A lysine on an exposed strand is the most distinctive residue of this site on large ribosomal subunit protein bL17 from Candidatus Yanofskybacteria. Around it, basic side chains mingle with leucine and isoleucine. The binder is a nanobody, and all structures and binding effects here come from calculation rather than experiment.

Target sequence: MRRGNHRKFGLETNQRNALYKSLATALIEHGKIKTTEAKAKSLVRFVERLITLAKKQNLNARRELLGHVGEKAVGKLMNDIAKQYGDRNGGYTRIIKLGARRGDSADMAIVEFTA

Starting nanobody: QVQLQESGGGLVQAGGSLRLSCAASGSLSNALGLGWYRQAPGKQRELVAAILRDGRTKYANSVKGRFTISRDNAANTVYLQMNSLKPEDTAVYYCNVYIDRGGIRFDKYWGQGTQVTVSS

Predicted starting complex, target first:
Amino acid sequence: MRRGNHRKFGLETNQRNALYKSLATALIEHGKIKTTEAKAKSLVRFVERLITLAKKQNLNARRELLGHVGEKAVGKLMNDIAKQYGDRNGGYTRIIKLGARRGDSADMAIVEFTA
Amino acid sequence: QVQLQESGGGLVQAGGSLRLSCAASGSLSNALGLGWYRQAPGKQRELVAAILRDGRTKYANSVKGRFTISRDNAANTVYLQMNSLKPEDTAVYYCNVYIDRGGIRFDKYWGQGTQVTVSS
């Protein structure tokens, strides 16, 4: 535990994992969210991997998904979303840039599933 | 609730111009962004032009220099001026708006679309 950088880094990782678990769960359950552009970019990479995993449609995929998002979101991934994208490889989400009120402010974006 | 009504589509010869209008029935004060999309037969719906939250405009590469998006704040109306039209611009054009609902939430509204057909 004297490796405080590991513990401190682990706490930052746990906070980041919790953030993206929450954002991914919300996106999956609501179909669309708004957030900062930086968070949106990281979120889409994460969620598209989850969709690719869900497309396998097996128990191992379901078990792994339960480690990343809530049970309701796993159900929606496996039963609805993954089936919708069965014939497509990638491109499951999109980022719509909204800009900022001022040029120095953090840019906002919408994340949603593609048709 | 916001209802969007497009108008101004029609048949036009290549090289011609059309101006599309999108009238909103509700307030756009909470708008995160306003845009025009189009969908040609057999293709995915694609962004044509948008007014970003900060007022800047964006255009698809295929329409830059030919199309201009604008907004009349007093009329709650968004416009798309389309000049130098080409047959490949033939599509159904949809207006859309994203309305802020607080936090991570927003609503997306689409119009019914207006057909633009560009003949040789």

Numbering is sequential along each chain, not by an antibody scheme. That lysine is target K34. Substitutions are always in the binder, and each round is compared with the parent sequence, the best design up to that point.

The first round makes G33Y in CDR1, where the glycine has no lasting target contact. The variant's predicted grip is tighter than before. The tyrosine rests against target I96 and L98, probably covering hydrophobic surface that glycine leaves bare, although binder D54 no longer leans on target A100. G33Y joins the parent sequence.

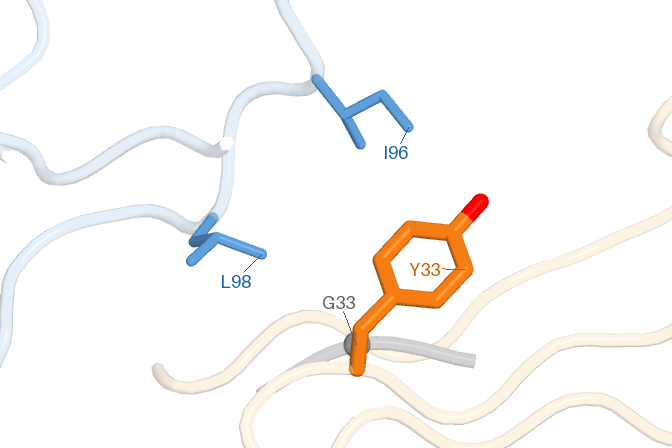
G33Y beside target I96 and L98, with the old side chain gray, the new one orange and target residues blue. Here and below, any dashes link polar atoms that lie close in one sampled model; the text follows the consensus of the predictions, so the two can differ.

Next is G102E, at a CDR3 glycine that only grazes target K34. It is thought to leave the binder just as able to bind, and is not kept. The glutamate finds no steady partner, which suggests that an acid gains little merely by being near a basic surface.

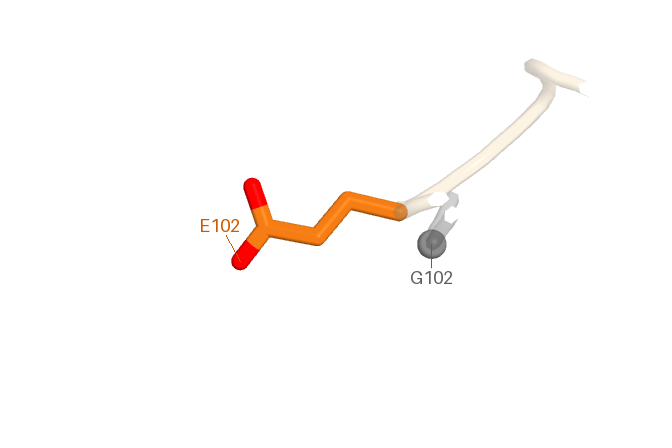
G102E, with no target residue close enough to draw.

R53M changes a CDR2 arginine that hydrogen-bonds to target L98, backbone to backbone, and lies against the like-charged target R101. With it introduced, predicted affinity rises. Methionine preserves the backbone bond and nestles among target L98, R101 and M108. Relief from repulsion and better nonpolar contact probably both help. R53M is carried forward.

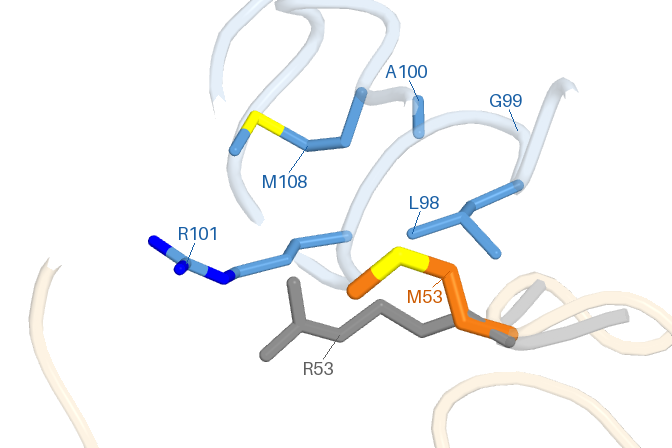
R53M with target L98, G99, A100, R101 and M108.

Consider L32N, Y33I and K108R together. In CDR1, L32 touches target K34 and L98, and Y33 covers target I96 and L98. In CDR3, K108 forms a salt bridge with target E112, close to target R94. The combination is predicted to worsen binding greatly and is dropped. No reliable binding arrangement emerges. A polar asparagine may suit the leucine's spot poorly, but this round cannot assign blame.

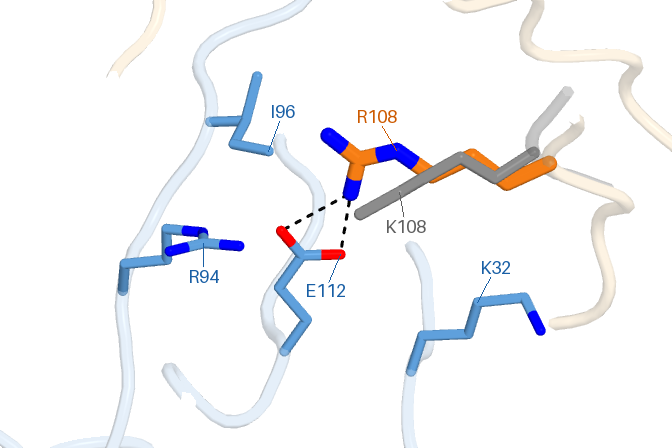
K108R with target K32, R94, I96 and E112.

R105Y replaces a CDR3 arginine that just brushes target K34. This binder is a comparable hit to the parent sequence in the prediction, so the parent stays. The tyrosine reaches helix residue H30 of the target, and binder I104 picks up target L23. These peripheral contacts apparently add little.

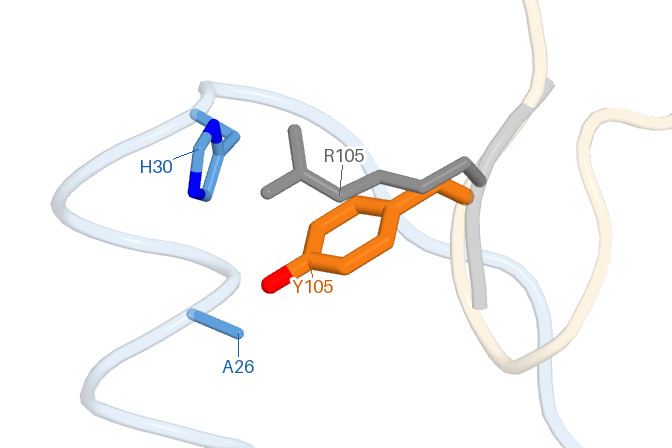
R105Y near target A26 and H30.

The next round tries R56K in CDR2, where the arginine skims target G99. Modelled binding holds steady, and the substitution is left behind. The lysine makes no persistent contact, as might be expected of a conservative swap at the rim. Elsewhere, binder D100 gains a salt bridge to target R101, while binder D54 loses its hydrogen bond to the backbone of target A100.

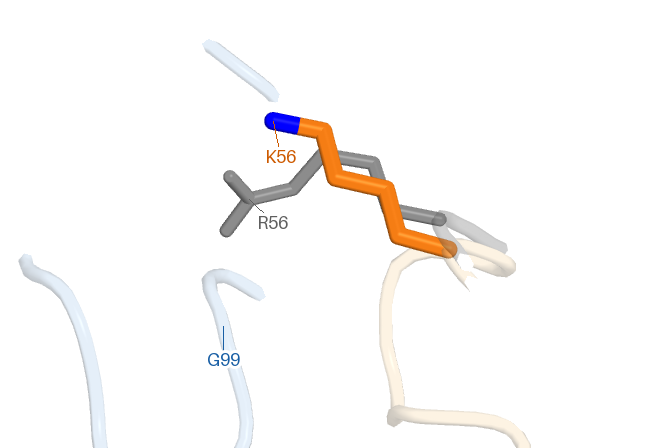
R56K near target G99.

Y98R, F106W and D107W then arrive together in CDR3. Y98 lies on target I96 and I110, F106 spans target K32, I33, K34 and I110, and D107 hardly meets target K32. The variant's computed grip is far looser, and it is discarded. R98 pairs with target E112 but gives up the tyrosine's hydrophobic contacts. W106 keeps the phenylalanine's neighbors and hydrogen-bonds to the backbone of target I33, while W107 has no steady contact. Binder Y33 and L52 both come off target L98. The new polar bonds seem poor compensation for lost nonpolar contact, though the three effects cannot be separated.

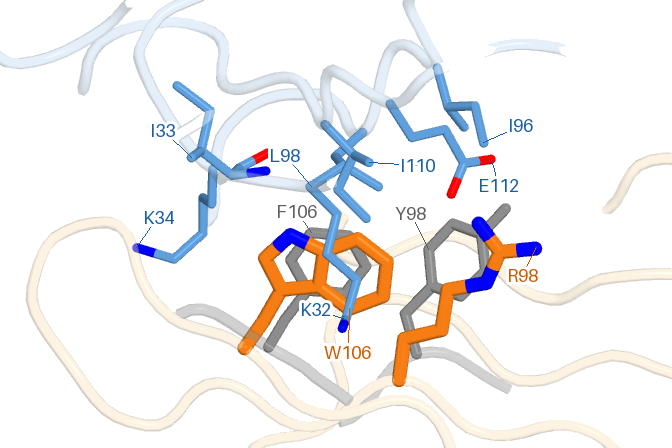
F106W and Y98R with target K32, I33, K34, I96, L98, I110 and E112.

D100F removes the CDR3 aspartate that forms a salt bridge with target K34. It is thought to leave the binder much less able to bind, so the aspartate stays. The variant cannot be placed on the target with confidence. The charge pair probably anchors the loop, although the ring's bulk could also be at fault.

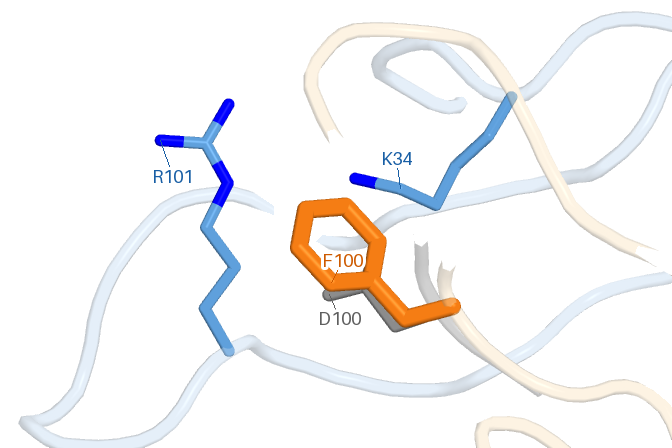
D100F with target K34 and R101.

Y33E puts an acid in place of the CDR1 ring lying over target I96 and L98. With it introduced, predicted affinity falls sharply, and the parent sequence is unchanged. The glutamate only skirts target I96, K97 and L98, forming no salt bridge with the lysine. A charge seems badly suited to this greasy patch, however basic its surroundings.

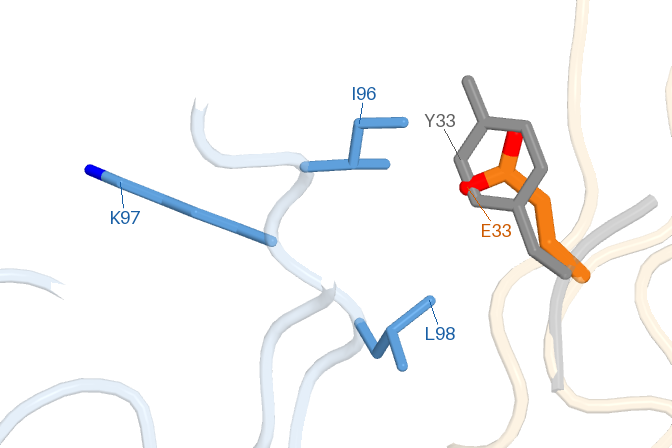
Y33E with target I96, K97 and L98.

Now consider I104T, at a CDR3 residue that touches target I33 and shares a backbone hydrogen bond with target K34. It tends to leave computed binding alone and is not adopted. Threonine retains both interactions, plausibly because it is also beta-branched and the hydrogen bond needs only the main chain.

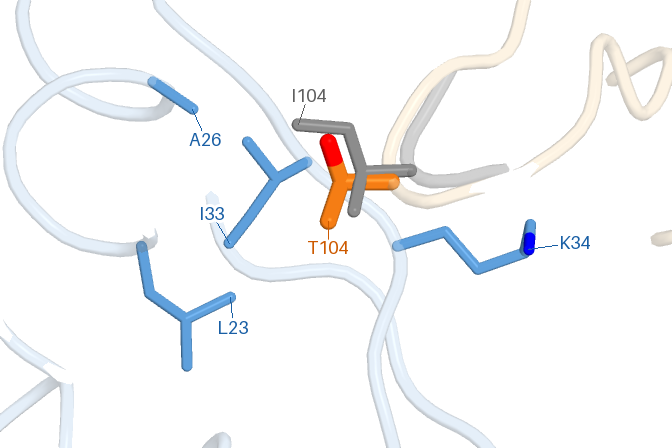
I104T with target L23, A26, I33 and K34.

Another round combines L32H, Y98D and G103S. Binder L32 sits against target K34 and L98, binder Y98 covers target I96 and I110, and G103 in CDR3 hydrogen-bonds to target K34 through its backbone. The result is a far weaker predicted hit than the parent sequence and is set aside. With no trustworthy complex, new contacts cannot be read. Making two hydrophobic contact residues more polar is a plausible cause, but losing glycine's flexibility may matter too.

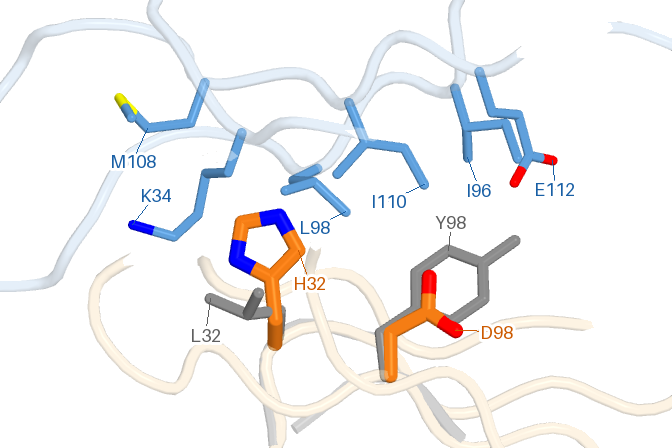
Y98D and L32H overlaid on the parent's pose, with target K34, I96, L98, M108, I110 and E112.

Y33I, F106Y and K108D are tried together. They replace the ring on target I96 and L98, the ring across target K32, I33, K34 and I110, and the lysine paired with target E112. Modelled binding drops, so none is kept. I33 and Y106 in the binder hold their predecessors' contacts, while D108 pairs with target K32 instead of E112. CDR2 also loosens: L52 leaves target L98, and M53 and D54 lose their hydrogen bonds to the target backbone. Any of these shifts might contribute.

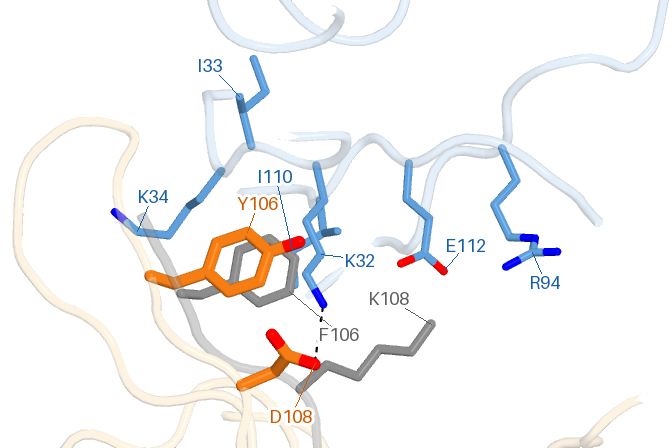
F106Y and K108D with target K32, I33, K34, R94, I110 and E112.

Y33I then appears alone, again replacing the tyrosine on target I96 and L98. Its predicted grip is no tighter or looser than before, and tyrosine stays. Isoleucine covers the same residues, so this position seems to need hydrophobic bulk rather than a ring specifically. The same CDR2 contacts disappear as in the previous round, which points to F106Y, K108D or the combination for that drop. Likewise, Y33I alone does not explain the result with L32N and K108R.

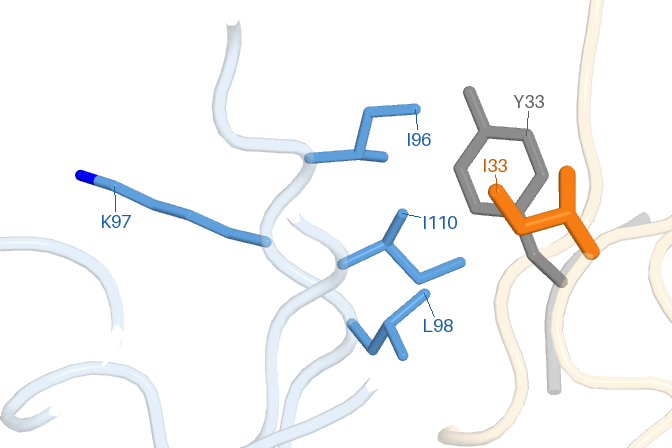
Y33I with target I96, K97, L98 and I110.

T57I, R105L and F106V come as a set. T57 in CDR2 has no regular target contact, R105 brushes target K34, and F106 spans target K32, I33, K34 and I110. The set is thought to leave the binder better able to bind, and all three enter the parent sequence. I57 remains out of contact, L105 meets target H30, and V106 keeps all the ring's neighbors except target I33. Binder Y98 now touches and hydrogen-bonds to target E112, and binder K108 leans on target K32. The smaller valine may let CDR3 settle differently, but no substitution can be credited individually.

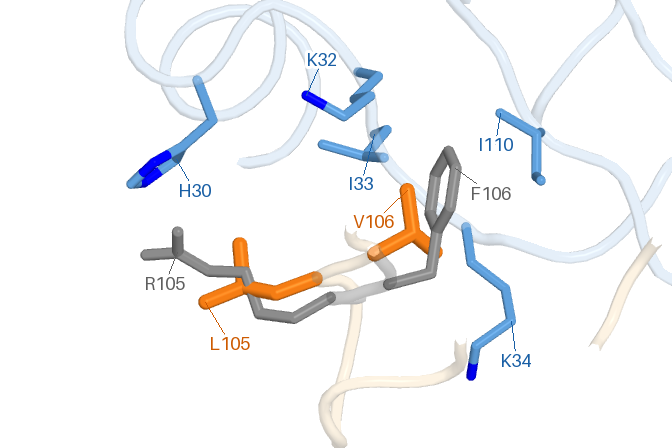
F106V and R105L with target H30, K32, I33, K34 and I110.

Y98V shortens the CDR3 residue that now contacts target I96, I110 and E112. With it introduced, predicted affinity falls, so tyrosine is retained. Valine reaches only target I110, and binder V106 loses its own contact there. Binder D54 regains its bond to target A100, apparently without making up the difference. Being hydrophobic seems insufficient here without tyrosine's reach and hydroxyl.

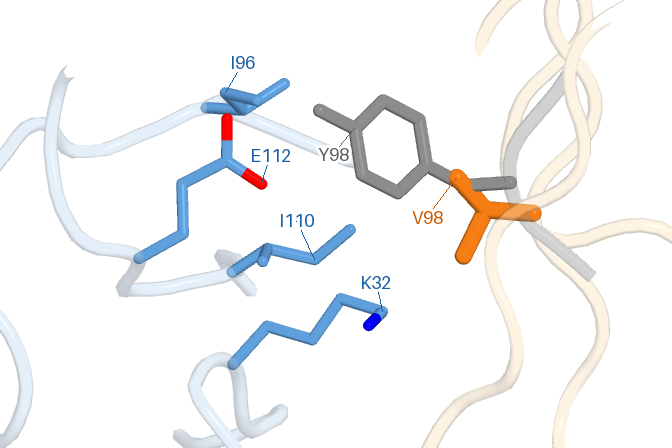
Y98V with target K32, I96, I110 and E112.

Consider V106Y, at the valine resting on target K32, K34 and I110. It is predicted to worsen binding greatly and is not taken up. The new tyrosine trades target K34 for I33 and hydrogen-bonds to target E112, while binder Y98 loses its hold on that glutamate. The two tyrosines may be competing. Since phenylalanine served here in earlier parents, the hydroxyl is a likelier problem than size alone.

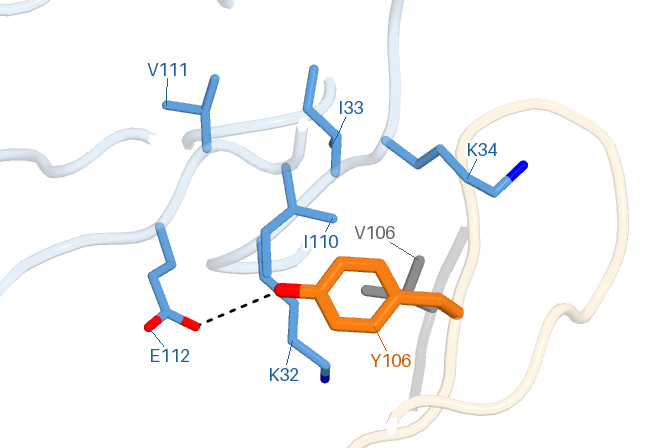
V106Y with target K32, I33, K34, I110, V111 and E112.

The best design overall carries G33Y, R53M, T57I, R105L and F106V. It is predicted to bind far better than the starting nanobody, with a confidently modelled interface.

Final sequence: QVQLQESGGGLVQAGGSLRLSCAASGSLSNALYLGWYRQAPGKQRELVAAILMDGRIKYANSVKGRFTISRDNAANTVYLQMNSLKPEDTAVYYCNVYIDRGGILVDKYWGQGTQVTVSS

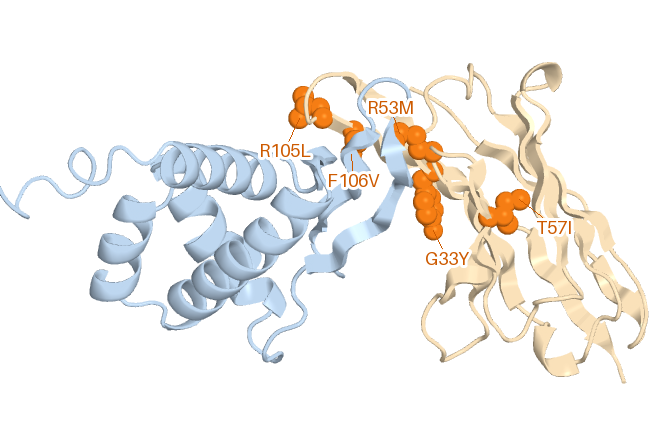
The final complex, with the target pale blue, the binder pale orange and side chains that differ from the start as orange spheres.

For this target, the predictions favor hydrophobic cover over I96, L98 and I110, framed by well-placed polar contacts. On the binder, that means tyrosine or isoleucine at 33, methionine rather than arginine at 53, and tyrosine at 98 to reach target E112. They favor keeping binder D100 opposite target K34, and a nonpolar residue such as valine at 106. Binder L32 and K108 remain in the best design, though neither is changed alone. Backbone hydrogen bonds from CDR2 to target L98 and from CDR3 to target K34 complete the interface.

Binder positions 56, 102, 104 and 105 tolerate the substitutions tried there. The predictions argue against an acid at 33, valine at 98, phenylalanine at 100 and tyrosine at 106, and more tentatively against polar residues at 32 or charges at 98. Above all, they discourage trading hydrophobic cover for charge just because the target looks basic.